Mutating an antibody Fv against a Streptomyces carrier domain-containing protein

Target, a carrier domain-containing protein from Streptomyces sp. CB02959 (possibly one domain of it): MNSVEDLCGVIGGKITWGRGEDPQQLTADTPLLEMGLLDSLAIMEIISALANEHDVELPDTEVVAANFRTPKALWAVIEGLSAGARK

Starting heavy (HC) and light (LC) variable domains, each numbered sequentially: VH: QVQLQQSGAELVRPGTSVKISCKASGYTYNLYIFGWVKQRPGHGLEWIGDIDVFLEKANYNEKFKGKATLTADTSSSTAYMQLSSLTSEDSAVYFCATRSLNSLYWGQGTTLTVSS VL: DIQMTQSSSSFSVSLGDRTTITCKASEDINNRLAWFQQKPGNAPRLLISGASNLQTGVPSRFSGSGSGKDYTLSITSLQTEDVATYYCQQYYDKIYTFGGGTKLEIK

This is the structural model for those sequences.
């Protein structure tokens, strides 16, 4: 996991894209919760994919709604786990 | 495994309200979405709405806005549906359901009878 | 709302036969389609999600197919325990809707 764009790919892959929703418009600033793109099941799937497929284990304390508001918000948490390390 | 236990059958008069509960057990996270479904004899299944406990957000079928109010209590892992201004059209079996990563779990159903 | 139509409300089939149940959406739902089985006195049971993804513990004689607006549930080699009502449901819109159901009976 090397960029917020990589994270957008993971997030987009776990959204059940519904009526009027376009996967191509997902960016680092997309208001995922406000637009109703994520629900608790999608969040659980993102957490699982990060742990199992990308070796990113979110601490339980970071599993809060604020950190899933945008891809950029979640990326900041992931960067903090790797503090000072190039990944 | 997750199990959902709904409150018991209700016999109520028209014009009153009722609150049906759905308690989850075997759950280790607060990442719940509780859905609610109405089934009248001969009418099949209707989706009423759902409530996301983690996000504190409910979505309603427009047909049930003003009729149903969905709430949840995270400390007890319990979802609630209040039905207001009851009429005979509200007589039905009501199911709650929740998803996990690999499964969909259903409550046993709550029979509501609205009788004059 | 997206309307889901199951054209047959019931039909009788013989044990061991292949049976198909159809479901039509009022608009393209991009395979966001689930199939449920319900027996009298019980809650519905999810059989298939994503139009074709068989759920764990569901017998392999069940399968789903289709795309766009048109979807099919197939049951090969019908068994006595398959006597039930089958519902399709779309989850493409945030407000889910069910088909009217198709009841299978044994001849």
């Amino acid at each position: 996991m090397n960029s917020v764009e990589d994270l957008c790919g993971v997030i987009g892959g776990k959204i059940t894209w519904g009526r009027g929703e376009d996967p191509q418009q997902l960016t680092a600033d997309t208001p995922l919760l406000e637009m109703g793109l994520l629900d608790s099941l999608a969040i659980m799937e993102i957490i699982s994919a990060l742990a199992n497929e990308h070796d990113v284990e979110l601490p339980d304390t970071e599993v809060v709604a604020a950190n899933f508001r945008t891809p950029k918000a979640l990326w900041a948490v992931i960067e903090g786990l790797s503090a000072g390390a190039r990944k | 495994q997750v199990q959902l236990q709904q409150s018991g059958a209700e016999l109520v008069r028209p014009g009153t309200s009722v609150k049906i509960s759905c308690k989850a057990s075997g759950y280790t996270y607060n990442l719940y979405i509780f859905g609610w479904v109405k089934q009248r004899p001969g009418h099949g299944l209707e989706w009423i709405g759902d409530i996301d406990v983690f996000l504190e957000k409910a979505n309603y079928n427009e047909k049930f806005k003003g009729k149903a109010t969905l709430t949840a209590d995270t400390s007890s892992s319990t979802a609630y549906m209040q039905l207001s201004s009851l009429t005979s059209e509200d007589s039905a079996v009501y199911f709650c359901a929740t998803r996990s990563l690999n499964s969909l779990y259903w409550g046993q159903g709550t029979t509501l009878t609205v009788s004059s | 709302d997206i309307q889901m139509t199951q054209s047959s409300s019931s039909f009788s089939v013989s044990l061991g036969d292949r049976t198909t149940i159809t479901c039509k959406a009022s608009e393209d739902i991009n395979n966001r389609l689930a199939w449920f089985q319900q027996k009298p006195g019980n809650a519905p049971r999810l059989l298939i999600s994503g139009a074709s993804n068989l759920q764990t513990g569901v017998p392999s004689r069940f399968s789903g197919s289709g795309s766009g607006k048109d979807y099919t549930l197939s049951i090969t080699s019908l068994q006595t325990e398959d006597v039930a009502t089958y519902y399709c449901q779309q989850y493409y819109d945030k407000i889910y809707t069910f088909g009217g159901g198709t009841k299978l009976e044994i001849k």

All structures and outcomes here are a model's predictions, and none was measured in an experiment.

The first variant changed HC arginine 99 to glycine and LC aspartate 93 to serine. Arg99 had grazed target Leu41, and Asp93 had no lasting contact. The pair was predicted to weaken binding greatly, and the model could not place the antibody reliably. Glycine may have loosened the third HC loop, but neither mutation was tried alone.

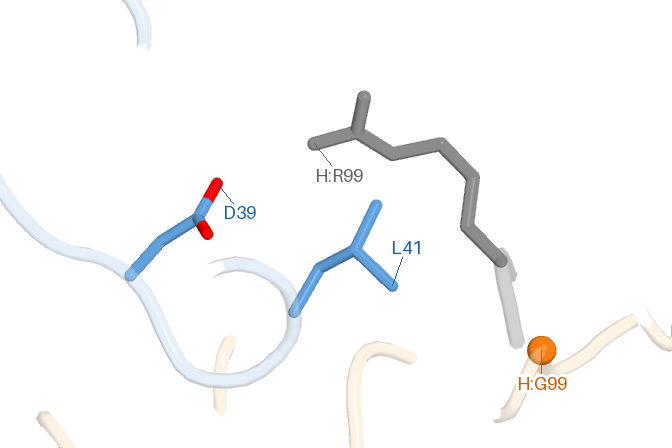
HC arginine 99 to glycine near target Asp39 and Leu41, with the old side chain in gray, the new residue in orange and the target in blue. Only one of the repeated predictions is pictured each time, with dashes for its possible hydrogen bonds; the description keeps to bonds found in a majority of the models.

The second variant combined HC phenylalanine 54 to isoleucine, HC serine 100 to glutamine, LC tyrosine 92 to serine and LC aspartate 93 to histidine. Phe54 had rested against target Ile43, Val63, Val64 and Ala65, and Tyr92 against target Arg19; the others made no regular contact. By the model, this design was far less likely to bind. No dependable complex emerged, perhaps partly because the hydrophobic patch lost its covering ring.

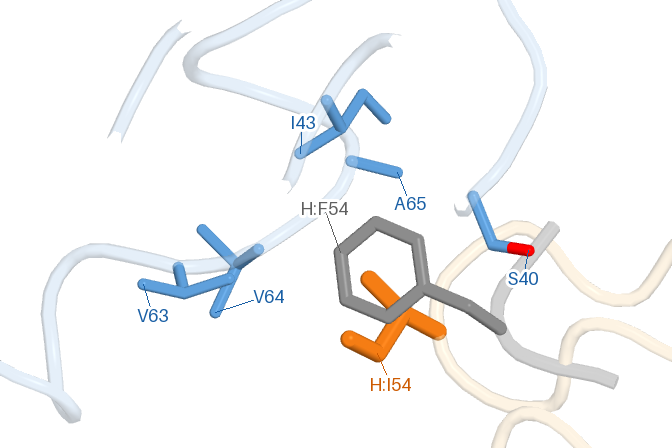
HC phenylalanine 54 to isoleucine, with target Ser40, Ile43, Val63, Val64 and Ala65.

Next came HC tyrosine 29 to tryptophan, HC aspartate 52 to threonine, HC leucine 55 to isoleucine and LC tyrosine 92 to phenylalanine. Asp52 had hydrogen-bonded to the backbone and side chain of target Ser40. Leu55 had touched target Leu33 and Asp39, Tyr92 had met target Arg19, and Tyr29 lacked a steady partner. The modelled interface deteriorated sharply, leaving the antibody's position uncertain. Threonine probably could not reproduce aspartate's hydrogen bonds, though the other mutations may have contributed.

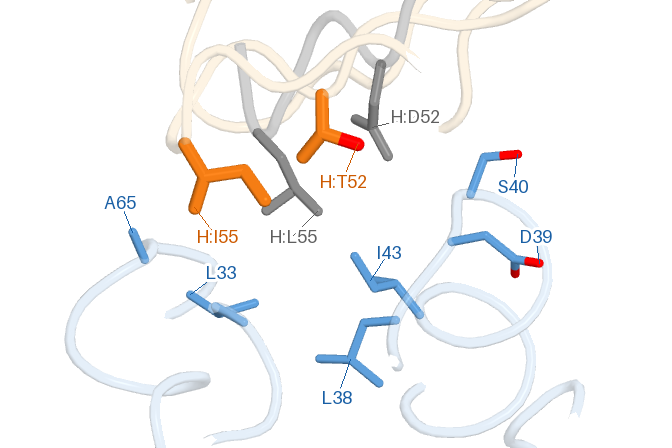
HC leucine 55 to isoleucine and aspartate 52 to threonine, near target Leu33, Asp39 and Ser40.

HC aspartate 52 to glutamine altered only the partner of target Ser40. It was predicted to be very harmful, and no trustworthy arrangement was found. A short carboxylate is well suited to accepting hydrogen bonds from a backbone amide and a hydroxyl near the start of a helix. Glutamine, longer and neutral, plausibly missed that geometry.

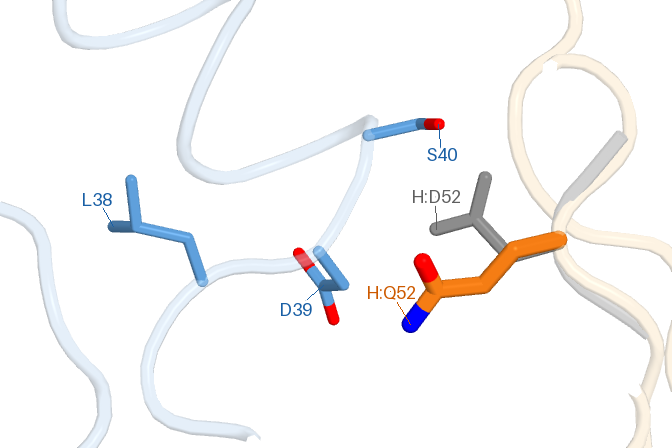
HC aspartate 52 to glutamine, overlaid on the earlier pose beside target Leu38, Asp39 and Ser40.

LC tyrosine 92 to leucine replaced the ring lying against target Arg19. The mutation was predicted to be harmless but brought no gain, so the starting design was kept. Leucine made no consistent contact, suggesting that the tyrosine's packing contributed little at this stage.

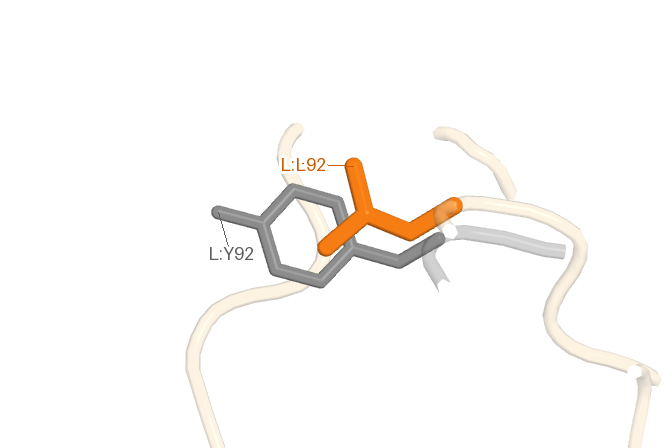
LC tyrosine 92 to leucine, with the old binder overlaid on the new pose and no target residue close enough to draw.

HC tyrosine 29 to isoleucine changed a residue in the first HC loop that had no steady partner. Predicted binding stayed about the same, and the mutation was not retained. Isoleucine did not engage the target either, which probably explains the tolerance.

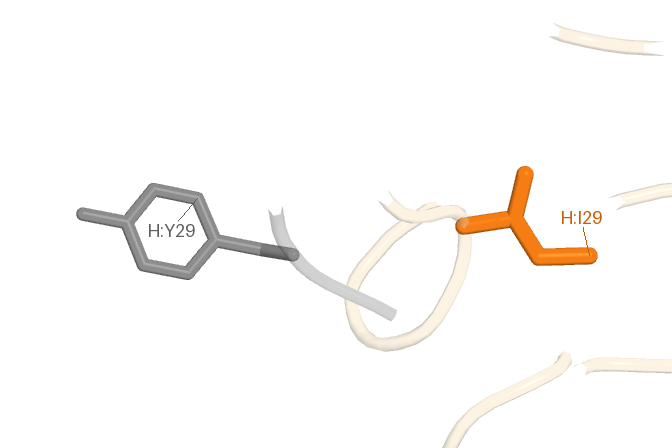
HC tyrosine 29 to isoleucine, with the old binder superposed on the new pose and no target residue in drawing range.

Another variant paired HC leucine 55 to lysine with HC leucine 101 to valine. Leu55 had lain against target Leu33 and Asp39, and Leu101 against target Met44 and Glu45. The model made this design much less likely to bind and gave it no clear placement. Burying a charge beside target Leu33 may have been costly, or valine may have been too short to reach the helix.

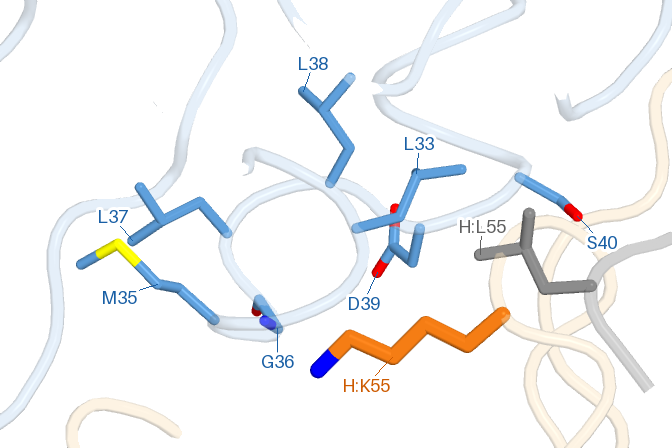
HC leucine 55 to lysine, overlaid on the earlier pose near target Leu33, Gly36, Leu38 and Asp39.

HC phenylalanine 54 to tyrosine was then tried with HC leucine 101 to methionine. The ring had covered the hydrophobic patch around target Val63, while the leucine had met target Met44 and Glu45. Although chemically conservative, the pair was predicted to weaken binding severely. There was no reliable structure to explain this. A hydroxyl forced into a nonpolar site is one possibility, but methionine's effect could not be separated from it.

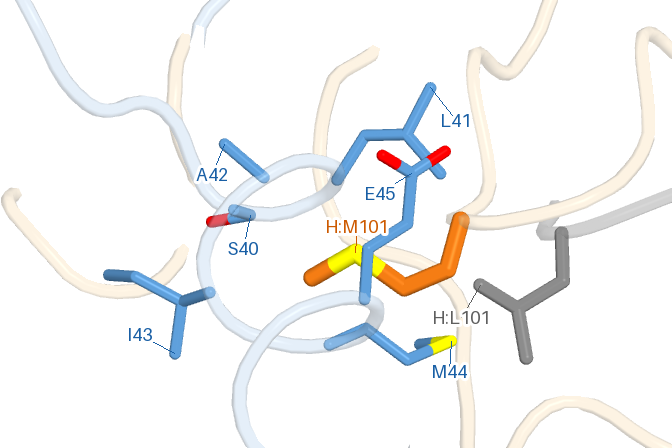
HC leucine 101 to methionine, overlaid on the earlier pose along target Ser40 through Glu45.

The following variant carried HC tyrosine 32 to phenylalanine, aspartate 52 to proline, arginine 99 to histidine and leucine 101 to tryptophan. Tyr32 and Arg99 had brushed target Ser40 and Leu41 respectively, Asp52 had bonded to target Ser40, and Leu101 had touched target Met44 and Glu45. Together the mutations were predicted to be highly harmful, and the complex was unresolved. Proline's side chain cannot form hydrogen bonds, making it a plausible but unproven cause.

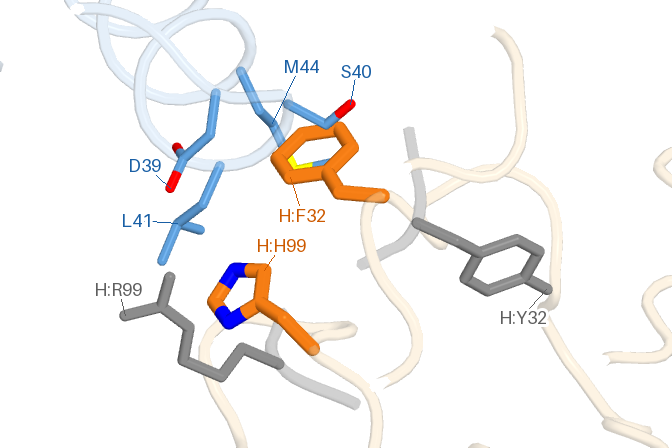
HC tyrosine 32 to phenylalanine and arginine 99 to histidine, overlaid on the earlier pose with target Asp39, Ser40, Leu41 and Met44.

HC leucine 31 to arginine, isoleucine 33 to proline and aspartate 52 to asparagine came with LC tyrosine 92 to phenylalanine. Leu31 had contacted target Ser40, Ile43 and Met44, and Ile33 target Asp39, Ser40 and Leu41. Asp52 had held target Ser40, and Tyr92 had leaned on target Arg19. The modelled interface deteriorated badly, with no credible binding arrangement. Changing so many neighbors of target Ser40 probably disturbed both packing and hydrogen bonding.

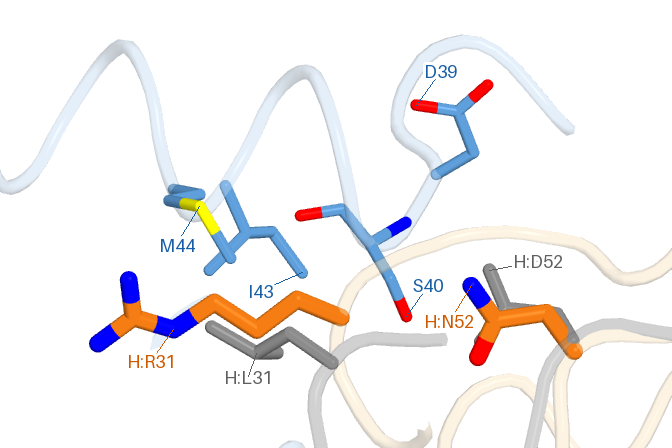
HC leucine 31 to arginine and aspartate 52 to asparagine, overlaid on the earlier pose with target Asp39, Ser40, Ile43 and Met44.

HC leucine 101 to arginine, still on the starting design, replaced the side chain against target Met44 and Glu45. It was predicted to strengthen binding and gave the best design so far. Arg101 left target Met44 but kept touching Glu45 and formed a salt bridge with it. Elsewhere, HC Tyr29 gained a hydrogen bond to target Asp60. A long, positive side chain seemed to suit this acidic spot on the helix.

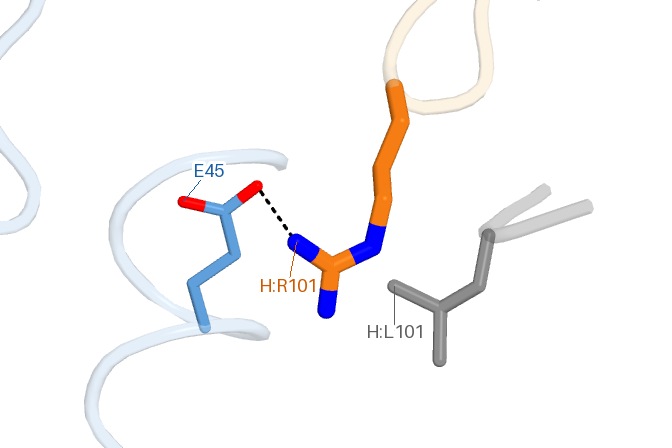
HC leucine 101 to arginine beside target Glu45, with the old binder overlaid on the new pose.

On that background, HC tyrosine 29 to serine was joined by HC leucine 31 to phenylalanine. Tyr29 by then touched target Asp60 and Val63, while Leu31 lay on target Ser40, Ile43 and Met44. The modelled interface improved, and both mutations were carried forward. Ser29 had no stable contact, but Phe31 kept leucine's partners and also reached target Ile47 and Val63. LC Arg32 and the LC Tyr92 backbone gained hydrogen bonds to the backbones of target Trp17 and Arg19 respectively. HC Arg101 traded target Glu45 for Met44, and HC Ile33 slipped off target Ser40. Broader hydrophobic coverage by the ring is a likely explanation, although its effect was not isolated.

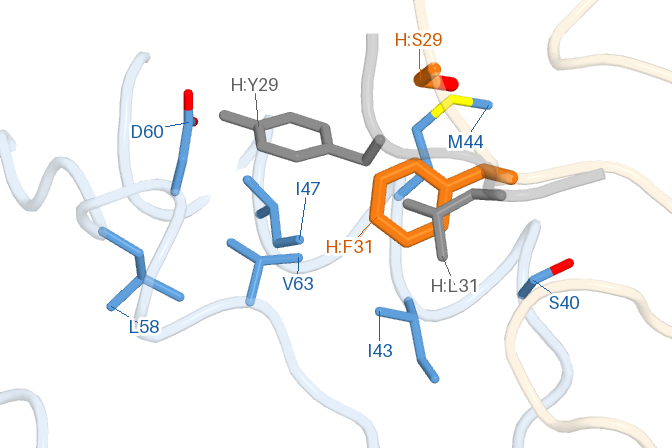
HC leucine 31 to phenylalanine and tyrosine 29 to serine, with target Ile43, Met44, Ile47, Asp60 and Val63.

HC phenylalanine 54 to leucine changed the residue facing target Ile43, Val63, Val64 and Ala65. By the model, this variant was less likely to bind than the best design so far, and it was dropped. Leu54 touched target Ser40, Ile43 and Val63 but missed Val64 and Ala65. HC Tyr32 and Leu55 picked up contacts, while HC Phe31 lost target Ser40 and Met44, and HC Arg101 also lost Met44. Hydrophobicity alone apparently could not replace the ring's size and shape.

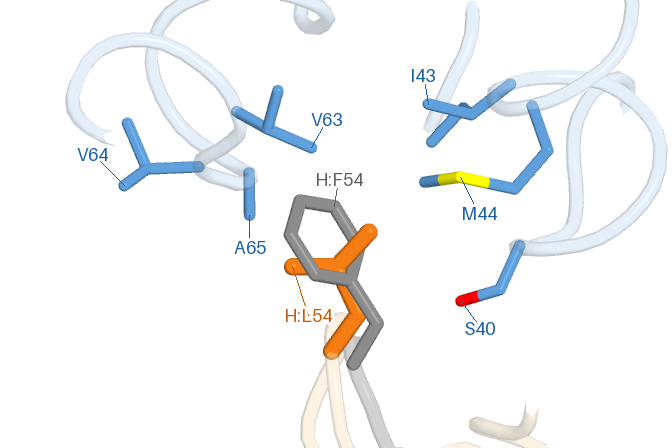
HC phenylalanine 54 to leucine, with target Ser40, Ile43, Met44, Val63, Val64 and Ala65.

The next variant combined HC serine 29 to phenylalanine, HC tyrosine 32 to alanine, LC asparagine 30 to arginine and LC tyrosine 92 to tryptophan. Ser29 and Asn30 had no regular partners, and Tyr32 only skimmed target Ser40. Tyr92 lay along target Gly18 and Arg19, bonding to the latter backbone to backbone. The set was predicted to be helpful and became the best design so far. Trp92 kept tyrosine's interactions, and the other new residues made no steady contact. HC Arg101 lost target Met44, and LC Ile2 lost target Arg19. The contacts at the mutated positions did not explain the gain.

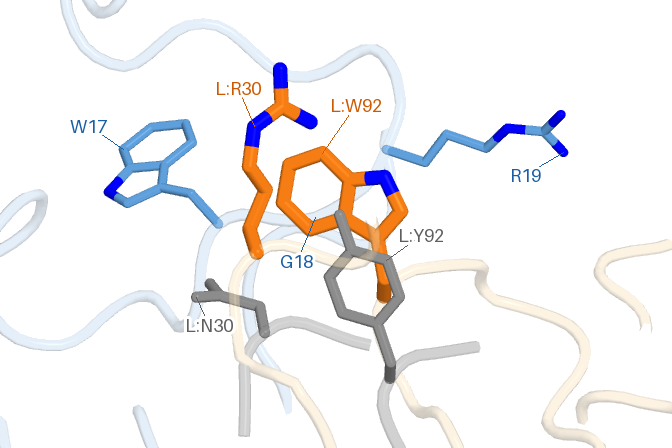
LC tyrosine 92 to tryptophan and asparagine 30 to arginine, near target Trp17, Gly18 and Arg19.

From there, HC phenylalanine 31 to arginine and arginine 101 to lysine were tried with LC arginine 32 to threonine and aspartate 93 to glutamate. In the parent design, Phe31 touched target Ser40, Met44 and Val63, and Arg101 again paired with target Glu45. Arg32 engaged target Thr16 and Trp17, and Asp93 formed a salt bridge with target Arg19. The combination was predicted to weaken binding substantially. Arg31 touched target Met44 and made a backbone hydrogen bond to Ser40, but missed Val63. Lys101 and Thr32 disengaged, and LC Trp92 lost its backbone bond, while Glu93 preserved the salt bridge. Losses across both chains probably added up.

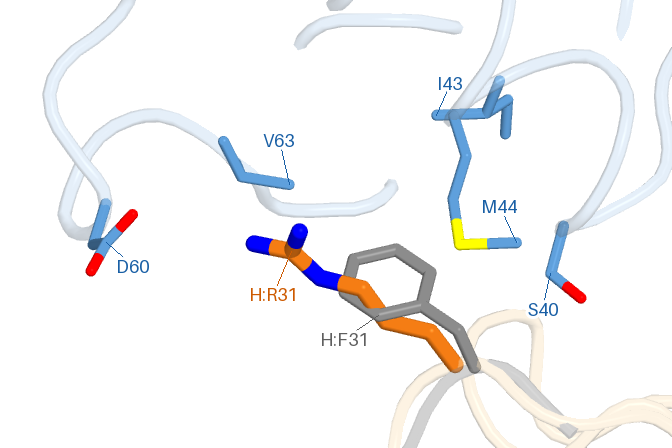
HC phenylalanine 31 to arginine, with target Ser40, Ile43, Met44, Asp60 and Val63.

The same parent received HC aspartate 52 to serine, HC arginine 99 to valine, LC glutamate 27 to lysine and LC tryptophan 92 to glutamine. Asp52 had bonded to target Ser40, and Arg99 had paired with target Asp39 while touching Leu41. Glu27 had formed a salt bridge with target Arg19, and Trp92 had lain along target Gly18 and Arg19. Binding became far less likely by the model, which settled on no convincing complex. Removing charge pairs and placing lysine near target Arg19 could both have contributed, as could the loss of HC Asp52.

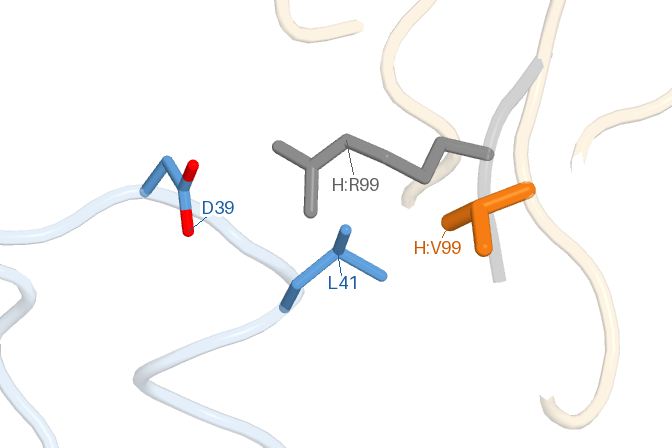
HC arginine 99 to valine, overlaid on the earlier pose beside target Asp39 and Leu41.

The best design overall differed from the start by HC Phe29, Phe31, Ala32 and Arg101 and LC Arg30 and Trp92. By the model, it was far more likely to bind than the starting design, and its interface was predicted with confidence.

Final design: VH: QVQLQQSGAELVRPGTSVKISCKASGYTFNFAIFGWVKQRPGHGLEWIGDIDVFLEKANYNEKFKGKATLTADTSSSTAYMQLSSLTSEDSAVYFCATRSRNSLYWGQGTTLTVSS VL: DIQMTQSSSSFSVSLGDRTTITCKASEDIRNRLAWFQQKPGNAPRLLISGASNLQTGVPSRFSGSGSGKDYTLSITSLQTEDVATYYCQQYWDKIYTFGGGTKLEIK

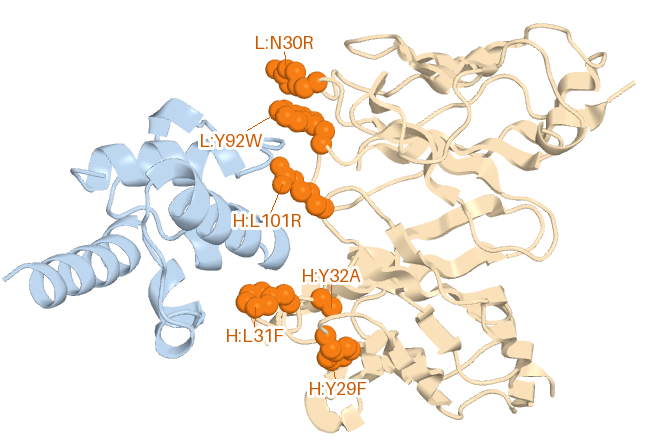
The whole final complex, with the target in pale blue, the binder in pale orange and side chains that differ from the start as orange spheres.

For this target, the predictions favored a short acidic side chain at HC 52 to hydrogen-bond with target Ser40, surrounded by hydrophobic packing. Phenylalanine suited HC 54, over target Ile43 and Val63 through Ala65, and appeared to suit HC 31, against target Met44 and Val63. HC Ile33 and Leu55 covered target Leu41 and Leu33, though neither was mutated alone.

Around this core, the favored design matched charges: HC Arg99 with target Asp39, HC Arg101 with target Glu45, LC Glu27 and Asp93 with target Arg19, and LC Lys94 with target Glu21. Only HC Arg101 was supported by a single mutation. LC Arg32 and Trp92 held the backbone of the target loop at Trp17 and Arg19, while HC 29 and LC 92 tolerated several side chains.

The predictions argued most directly against glutamine at HC 52 and leucine at HC 54. Every variant that replaced HC Asp52 or Phe54 fared worse. They also discouraged removing HC Arg99 or putting a positive charge at HC 31 or 55, although that evidence came only from combined mutations.